The target is the Fe2OG dioxygenase domain of prolyl 4-hydroxylase 1 from Arabidopsis thaliana, and the binder is a 93-residue minibinder. Every structure and binding effect described here is computed, not measured.

Target sequence: NGELIQVLRYEPQQFYKPHHDYFADTFNLKRGGQRVATMLMYLTDDVEGGETYFPLAGDGDCTCGGKIMKGISVKPTKGDAVLFWSMGLDGQSDPRSIHGGCEVLSGEKWSATKWMRQ

Starting design: GEYFRLFDNILVYNDNPPDYSDESEEELEEAFIKAAAALFKERLRNYLEYYKPYLSPGDREYFLKMFQEMFKEFREMLRKAFKEFRRLKKKFQ

In silico complex, binder last:
């Protein structure tokens, strides 16, 4: 029950606000179809900015679109991927999976996302 | 250098890790899938144990069955995702 892969192109100056992929209703978990994990796959190199930003993960600082932010960020390096779980210890959304796309400062960012459902 | 990094519930796959330059793409992917499956299994177990006192026996049974199905298919879904990833990477320079 995986979703189709979605391929996205990010233009310079775009960003995506941090968000959950997880639907926070235990009834939906009982019925299946809830997103439990996300795999984000980077398709291009030579991108400045455009990190995938997790504001509530880790204990330190990171760079996000040229700015120092609290949390972690993952540089969009071609061939790399990020897998994260939306299901937390209490069966609700895991706030550590809240993520966004940092501003693309230069280059052309392409990525593919697969949401994994049950 | 490892071929993956773990931050809480976030696992980062590194396609070209410094200490594993001789391993094939398939070997790196399978190692990552093995690690991801182990973490997925552990999160499912922790979820059930945390909520076990608050669930009816029927709800416990339902979640156990659902989790077994999810884990059974999880590795296959990751292999499929990497297969598609390899195909997409060839289209980008």
């Amino acid at each position: 029950n995986g979703e189709l892969i979605q391929v996205l192109r990010y233009e310079p100056q775009q960003f995506y606000k941090p968000h959950h992929d997880y639907f926070a209703d235990t009834f939906n978990l009982k019925r299946g179809g809830q997103r439990v994990a996300t795999m984000l796959m980077y398709l291009t190199d030579d991108v400045e900015g455009g990190e995938t930003y997790f504001p509530l993960a880790g204990d330190g600082d990171c760079t996000c679109g040229g700015k120092i932010m609290k949390g972690i960020s993952v540089k969009p390096t071609k061939g790399d991927a990020v897998l994260f779980w939306s299901m937390g210890l209490d069966g609700q959304s895991d706030p550590r999976s809240i993520h966004g796309g940092c501003e693309v400062l230069s280059g052309e960012k392409w990525s593919a996302t697969k949401w994994m459902r049950q | 250098g490892e071929y993956f990094r773990l931050f809480d519930n976030i696992l980062v796959y590194n396609d070209n890790p410094p200490d594993y330059s001789d391993e094939s793409e398939e070997e790196l992917e399978e190692a990552f899938i093995k690690a991801a499956a182990a973490l997925f299994k552990e999160r499912l177990r922790n979820y059930l144990e945390y909520y076990k006192p608050y669930l009816s026996p029927g709800d416990r049974e339902y979640f156990l069955k659902m989790f077994q199905e999810m884990f059974k298919e999880f590795r296959e879904m990751l292999r499929k995702a990497f297969k598609e990833f390899r195909r997409l990477k060839k289209k980008f320079q």

The binder's second strand pairs, backbone to backbone, with the target strand running from Ala81 to Trp85. Its first helix lies over target Trp85 and the loop beyond, while its second helix and tail cover a largely nonpolar patch including target Met39, Met41, Leu43 and Met116. Each round mutates the running best, initially this design.

What follows from mutating aspartate 8 to glutamine and tyrosine 13 to tryptophan?

Result: The design ranks lower. In the binder's loop, neutral Gln8 loses the salt bridge to target Arg96 and the hydrogen bond to target Gly58. Binder Trp13 preserves strand pairing and adds a hydrogen bond to target Gly79's backbone. The loop's losses may outweigh that gain, though neither mutation is tested alone.

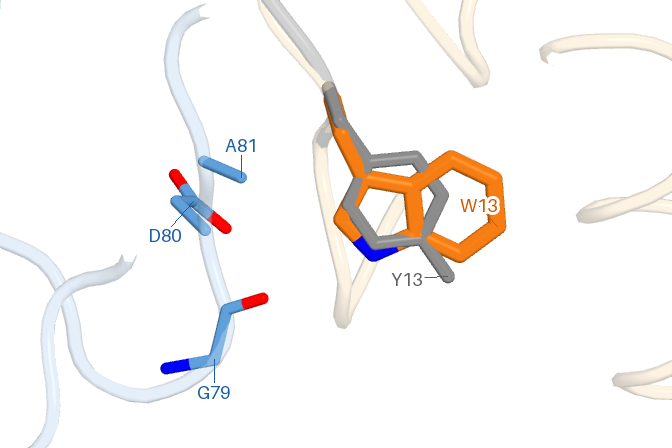
Tyrosine 13 to tryptophan beside target Gly79, Asp80 and Ala81, with the old side chain gray, the new one orange and target residues blue. In every panel, a dashed line is a polar contact in that particular model; the description keeps to bonds found in a majority of the models.

Suppose aspartate 8 to glutamine comes with phenylalanine 92 to glutamate instead?

Result: The design ranks far lower, with no reliable placement on the target. The binder's tail had rested Phe92 against target Leu43, Thr44 and Trp110, a mostly nonpolar site that probably suits a carboxylate poorly.

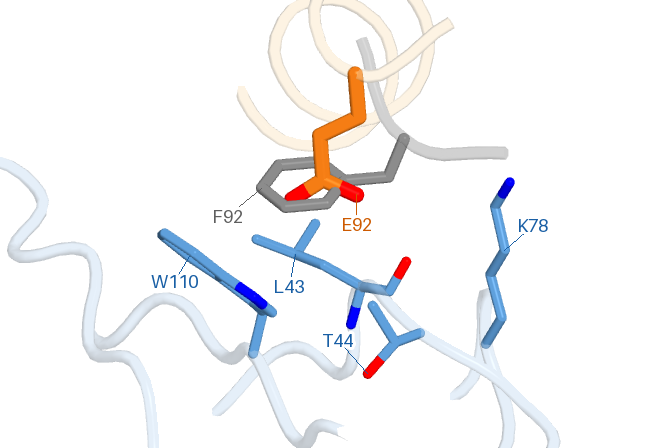
Phenylalanine 92 to glutamate, overlaid on the earlier pose, near target Leu43, Thr44, Lys78 and Trp110.

How do alanine 36 to glycine and phenylalanine 85 to isoleucine fare?

Result: Predicted binding is much weaker, and the pose becomes uncertain. Binder Ala36 had touched target Trp85, and binder Phe85 had spanned target Met41, Tyr42, Leu43, Gly79 and Asp80. Glycine may loosen the first helix, while isoleucine may cover too little of the ring's site.

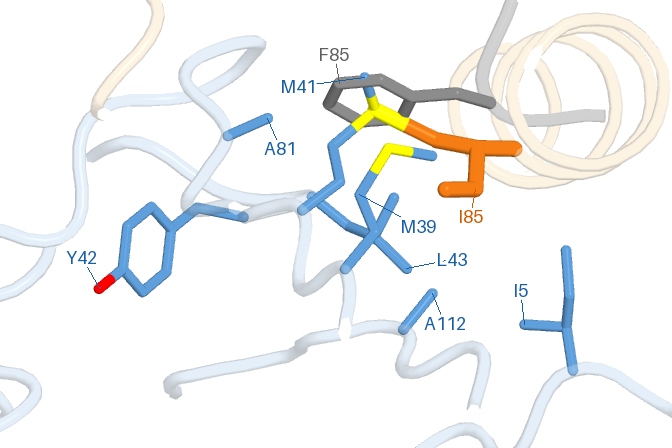
Phenylalanine 85 to isoleucine among target Met39, Met41, Tyr42 and Leu43.

What about isoleucine 10 to lysine with phenylalanine 92 to valine?

Result: The modelled interface deteriorates sharply, leaving no dependable complex. On the binder's pairing strand, Ile10 had nestled against target Phe54, Ile72 and Phe84, where burying lysine's charge would be costly. Valine also shortens the tail's nonpolar reach.

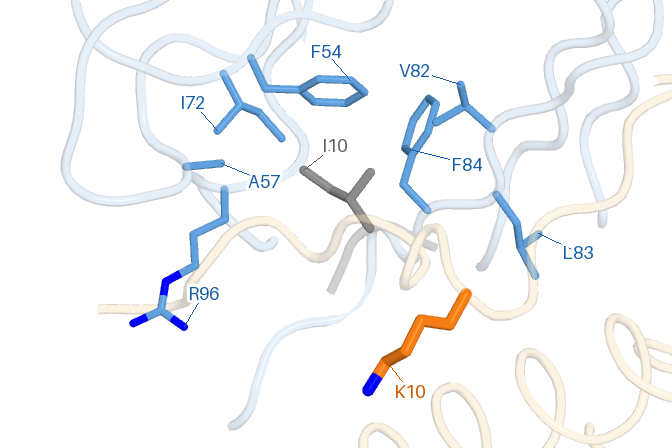
Isoleucine 10 to lysine, overlaid on the earlier pose, near target Phe54, Ile72 and Phe84.

Where do methionine 66 to arginine and glutamine 93 to asparagine lead?

Result: The design ranks higher and becomes the running best. On the second helix, binder Arg66 trades methionine's contact with target Leu29 for a hydrogen bond to target Gln118, and binder Met70 takes over at Leu29. Binder residue 93 only grazes target Lys78 either way, so the new bond is the likelier explanation.

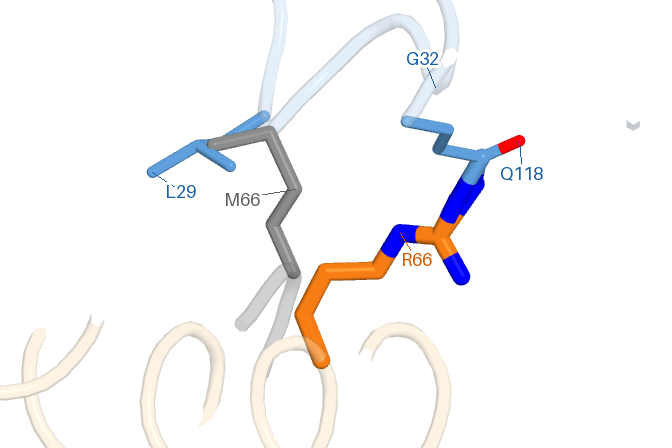
Methionine 66 to arginine near target Leu29, Gly32 and Gln118.

What happens with leucine 11 to glutamate and alanine 36 to phenylalanine?

Result: Affinity is expected to fall steeply, and no trustworthy pose emerges. Binder Leu11 had paired with the backbone of target Leu83, and binder Ala36 had sat lightly beside target Leu83 and Trp85. A charge and a bulky ring could each disturb this nonpolar junction.

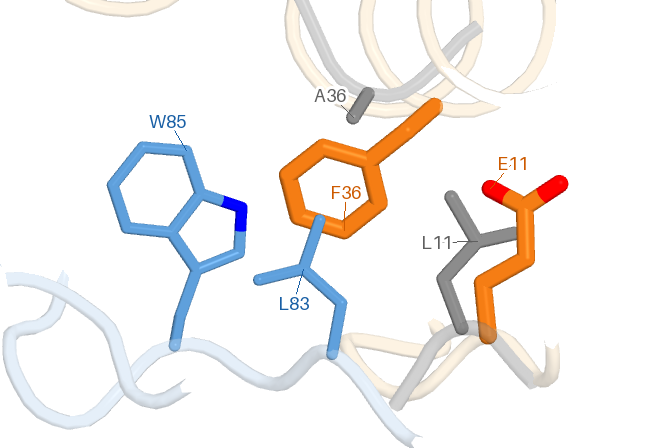
Leucine 11 to glutamate and alanine 36 to phenylalanine beside target Leu83 and Trp85.

How does the complex respond to aspartate 15 to proline and alanine 81 to isoleucine?

Result: The modelled interface improves, and both mutations carry forward. On the second helix, binder Ala81 reached only target Lys114, whereas Ile81 also meets target Met39, Met41 and Met116, plausibly filling spare nonpolar space. In the binder's loop, Pro15 gives up a backbone hydrogen bond but rests against target Gly79 and Asp80, removing a negative charge beside that aspartate.

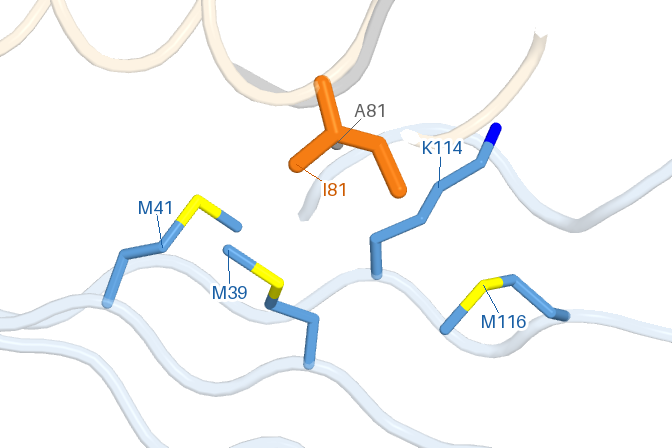
Alanine 81 to isoleucine among target Met39, Met41, Lys114 and Met116.

What comes of aspartate 8 to valine, isoleucine 10 to leucine and phenylalanine 74 to tyrosine?

Result: The design ranks much lower and cannot be placed with confidence. Valine cannot reproduce binder Asp8's polar bonds to target Gly58 and Arg96, and tyrosine adds a hydroxyl where binder Phe74 met target Trp85 and Met116. Either seems a likelier cause than leucine, which keeps position 10 nonpolar.

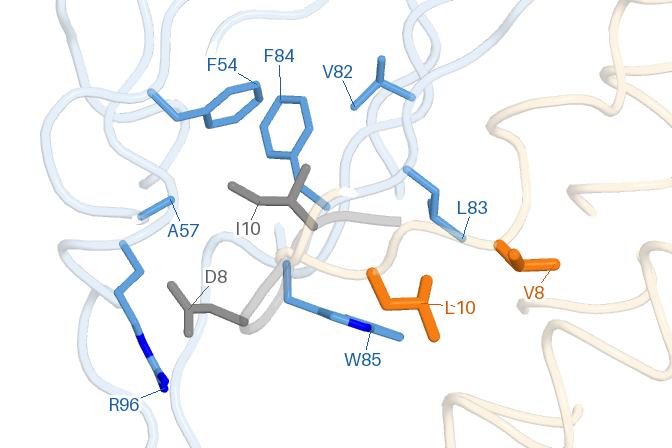
Isoleucine 10 to leucine and aspartate 8 to valine near target Phe54, Ala57, Phe84 and Arg96.

What do phenylalanine 7 to tyrosine, asparagine 16 to histidine and glutamate 84 to arginine do?

Result: The ranking is essentially unchanged, and the running best stays. Binder Tyr7 still leans on target Ile72, binder Arg84 still meets target Ile5, and binder His16 only skims the target's Lys78 loop. These positions appear tolerant.

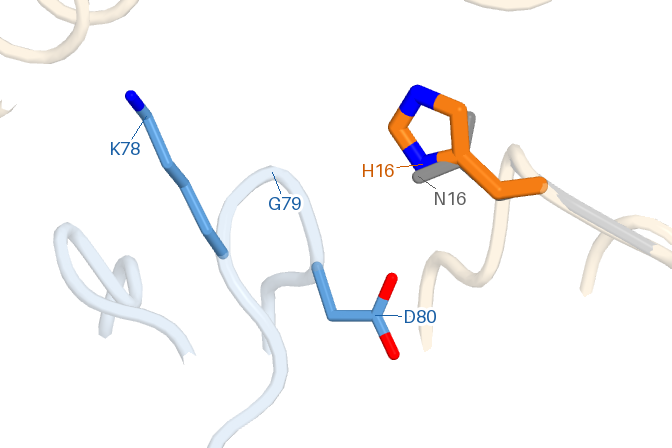
Asparagine 16 to histidine near target Lys78, Gly79 and Asp80.

And valine 12 to isoleucine, methionine 77 to asparagine and phenylalanine 85 to leucine?

Result: The variant is predicted to bind far more weakly. Binder Ile12 still touches target Val74, but the second helix loses coverage. Its Asn77 drops methionine's contacts with target Asn1 and Met116, and its Leu85 keeps target Met41 while losing Leu43, Gly79 and Asp80. As with isoleucine, an aliphatic chain seems a poor substitute for the ring at 85.

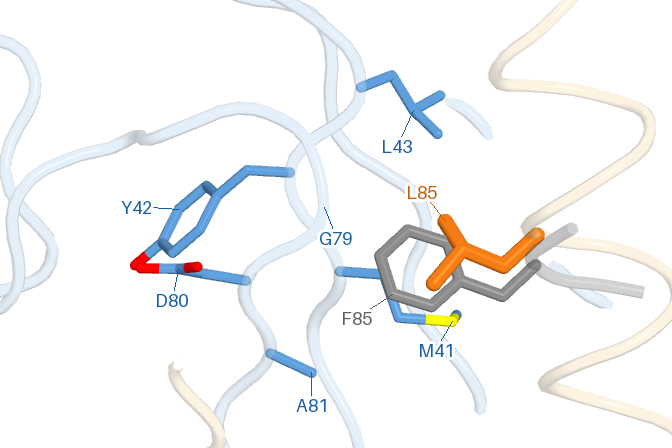
Phenylalanine 85 to leucine near target Met41, Leu43, Gly79 and Asp80.

What is the effect of tyrosine 51 to glutamine, phenylalanine 74 to histidine and phenylalanine 92 to methionine?

Result: Predicted affinity holds about level, so none is adopted. Binder Gln51 loses a hydrogen bond to target Asp90's backbone, and binder Met92 has no lasting hold on the target. Binder His74 gains a hydrogen bond to target Trp85, and binder Arg5 a salt bridge to target Asp80. These may compensate, and the tail's ring is evidently dispensable in this combination.

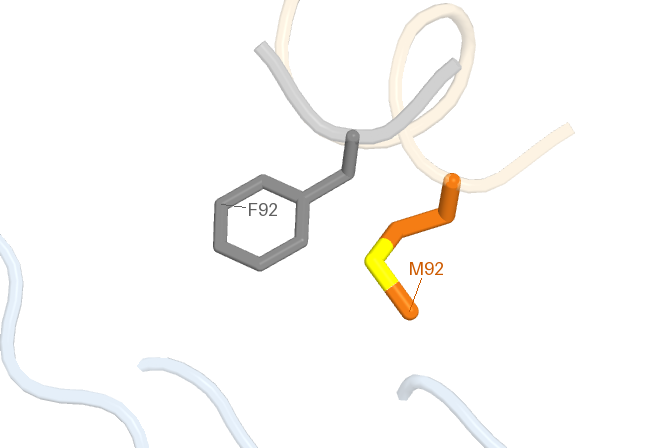
Phenylalanine 92 to methionine, with the old binder overlaid on the new pose and no target residue close enough to draw.

How do tyrosine 47 to glutamate and glutamate 84 to methionine compare with the running best?

Result: Together they are expected to reduce affinity. On the first helix, binder residue 47 leaves target Gly91 and hydrogen-bonds to target Leu89's backbone, but brings its negative charge close to target Asp94. Since binder Met84 keeps the contact with target Ile5, repulsion is the more plausible cause.

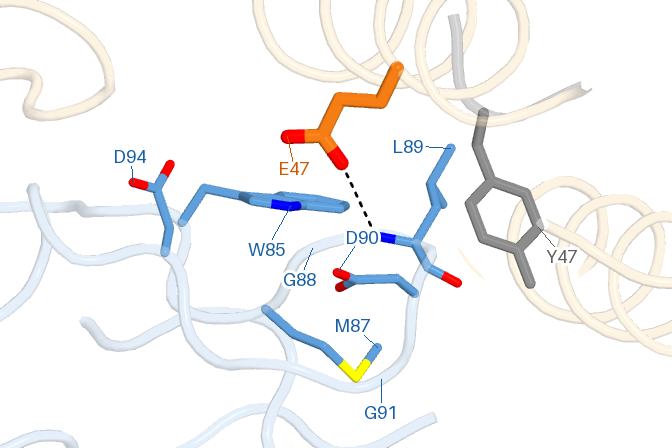
Tyrosine 47 to glutamate near target Leu89, Asp90, Gly91 and Asp94.

What if phenylalanine 32 to methionine accompanies lysine 89 to glutamate?

Result: The ranking drops a long way, with no convincing pose. Binder Phe32 had covered target Met39 and Leu83, and binder Lys89 had lain against target Lys78, bonding to it through the backbone. Losing the ring may matter, but these contacts do not settle the cause.

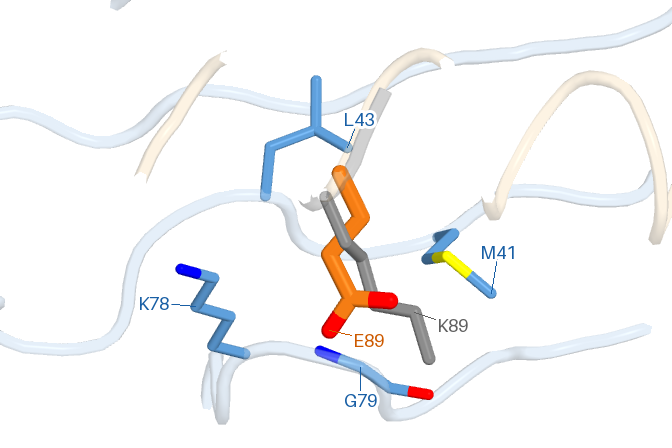
Lysine 89 to glutamate near target Met41, Leu43, Lys78 and Gly79.

What follows from leucine 11 to phenylalanine, asparagine 14 to glutamine and tyrosine 47 to arginine?

Result: This variant is predicted to bind more tightly and becomes the running best. Binder Phe11 keeps the strand pairing and adds nonpolar contact with target Leu83 and Trp85. Binder Arg47 hydrogen-bonds to target Thr26's backbone and lies along target Met87 and Gly91, where positive charge may suit the acidic loop. Binder Gln14 stays against target Asp80 but loses a hydrogen bond.

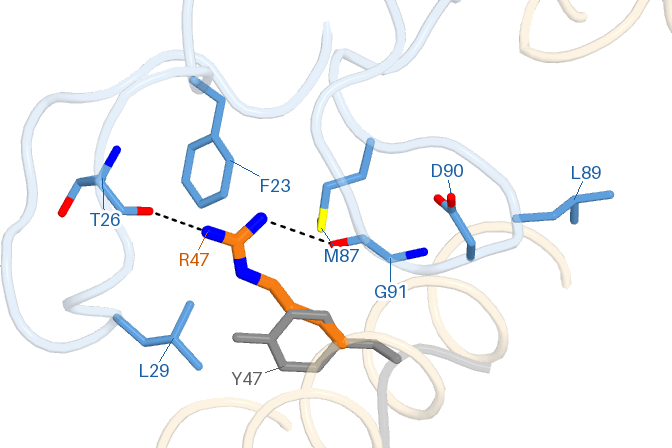
Tyrosine 47 to arginine near target Thr26, Met87, Asp90 and Gly91.

How do tyrosine 13 to phenylalanine, alanine 36 to leucine, leucine 39 to glutamate and glutamate 73 to alanine fare?

Result: The modelled interface deteriorates. Binder Phe13 still pairs with target Ala81, binder Leu36 settles against target Leu83, and binder Ala73 gives up only a faint touch on target Asn1. However, binder residue 39 loses contact with target Trp85, as do binder Asn9 and Arg43 in their packing against it. Uncovering that ring may explain the decline.

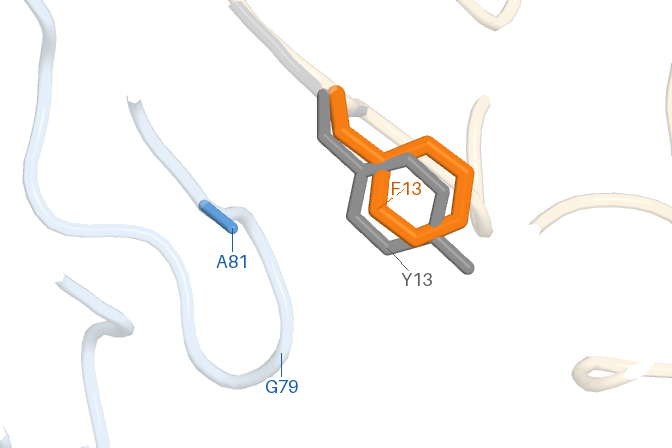
Tyrosine 13 to phenylalanine beside target Gly79 and Ala81.

What about isoleucine 10 to leucine, phenylalanine 40 to glutamine, tyrosine 51 to phenylalanine and methionine 77 to glutamate?

Result: The set is expected to enhance affinity and carries forward. Binder Glu77 forms a salt bridge with target Lys114 while still touching target Met116. Binder Gln40 replaces nonpolar contacts with a hydrogen bond to target Trp85. Binder Leu10 retains target Phe54 and Phe84, and binder Phe51 shifts from target Phe27 to Asp90. The new polar pairings may drive the gain, which comes despite binder Asp8 losing its salt bridge.

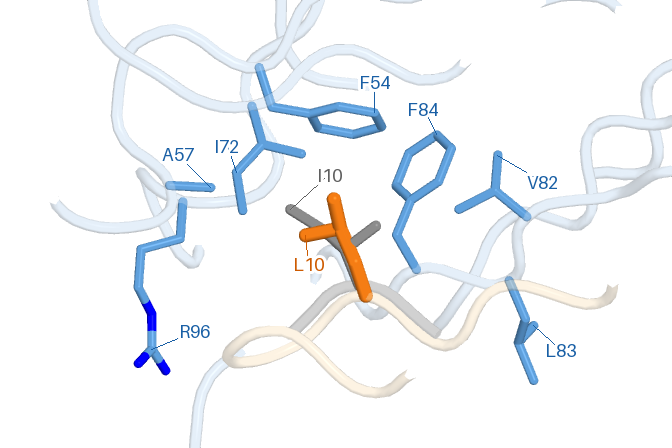
Isoleucine 10 to leucine near target Phe54, Ile72, Val82 and Phe84.

Where do phenylalanine 7 to leucine, glutamine 40 to methionine, arginine 47 to tryptophan and phenylalanine 51 to valine lead?

Result: The design ranks far lower. Binder Leu7 still meets target Ile72, but binder Met40 and Trp47 replace hydrogen bonds to target Trp85 and Gln118 with nonpolar contact, and binder Val51 falls short of target Asp90. Binder Asn9 also loses its backbone pairing with target Trp85. The losses probably add up.

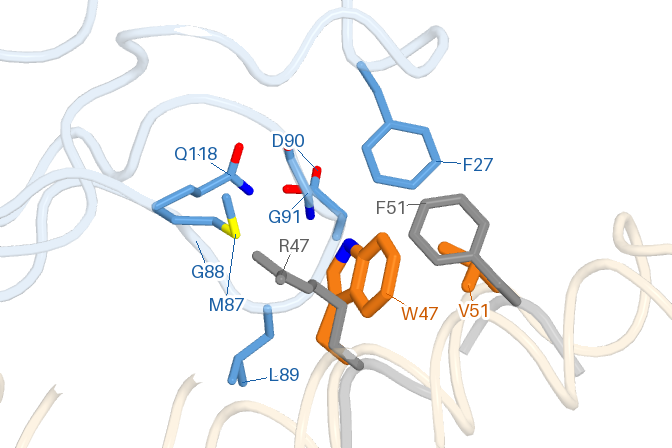
Arginine 47 to tryptophan and phenylalanine 51 to valine near target Phe27, Leu89, Asp90 and Gln118.

What happens with phenylalanine 51 to histidine, phenylalanine 74 to tryptophan, leucine 78 to aspartate and leucine 88 to asparagine?

Result: Predicted binding weakens greatly, and the binder's position is unresolved. Binder Leu78 had touched target Met116, and binder Leu88 target Val7 and Leu43, so making both polar likely spoils the second helix's nonpolar face. Tryptophan may crowd binder Phe74's place beside target Trp85, and histidine alters the contact with target Asp90.

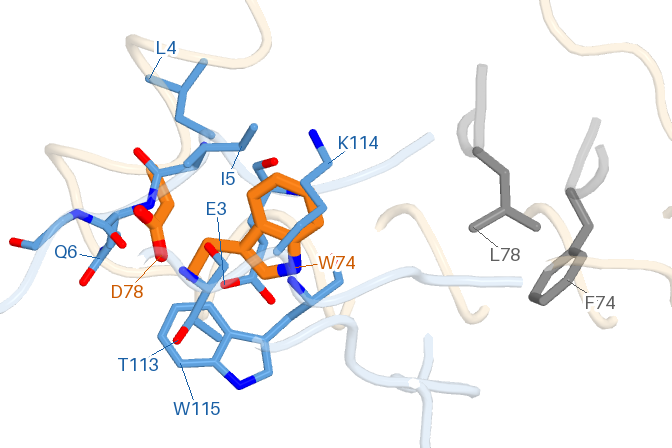
Phenylalanine 74 to tryptophan and leucine 78 to aspartate, overlaid on the earlier pose, near target Ile5, Val7, Lys114 and Trp115.

The overall best is the round 16 design, which also inherits the mutations of rounds 5, 7 and 14. It ranks far above the start, with a confidently predicted interface.

Final design: GEYFRLFDNLFVYQPNPPDYSDESEEELEEAFIKAAAALQKERLRNRLEYFKPYLSPGDREYFLKRFQEMFKEFREELRKIFKEFRRLKKKFN

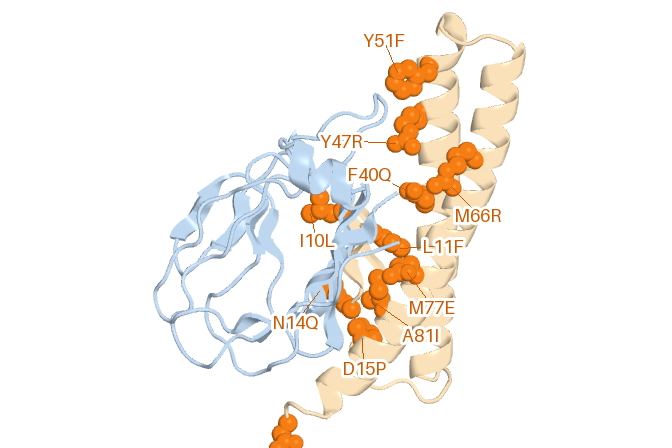
The final complex, with the target pale blue, the binder pale orange and side chains that differ from the start as orange spheres.

Because mutations come in groups, individual preferences remain inferences. The predictions favor a binder strand paired with target Ala81 to Trp85, with leucine or isoleucine at binder position 10 against target Phe54 and Phe84, and phenylalanine at 11 over target Trp85. Along the second helix, they favor a nonpolar face of Leu78, Ile81, Phe85 and Leu88 covering the target's methionines and Leu43.

Around that core, they favor matched polar groups on the binder: Gln40 for target Trp85, Glu77 for target Lys114, and Arg47 beside the target's acidic loop. Binder Asp8, Phe32, Ala36 and Leu39 appear worth keeping, while positions 7, 16 and 84 seem more forgiving. The predictions disfavor charges at binder positions 10, 11, 39 and 78, an acid at 47 near target Asp94, and a smaller aliphatic side chain in place of binder Phe85.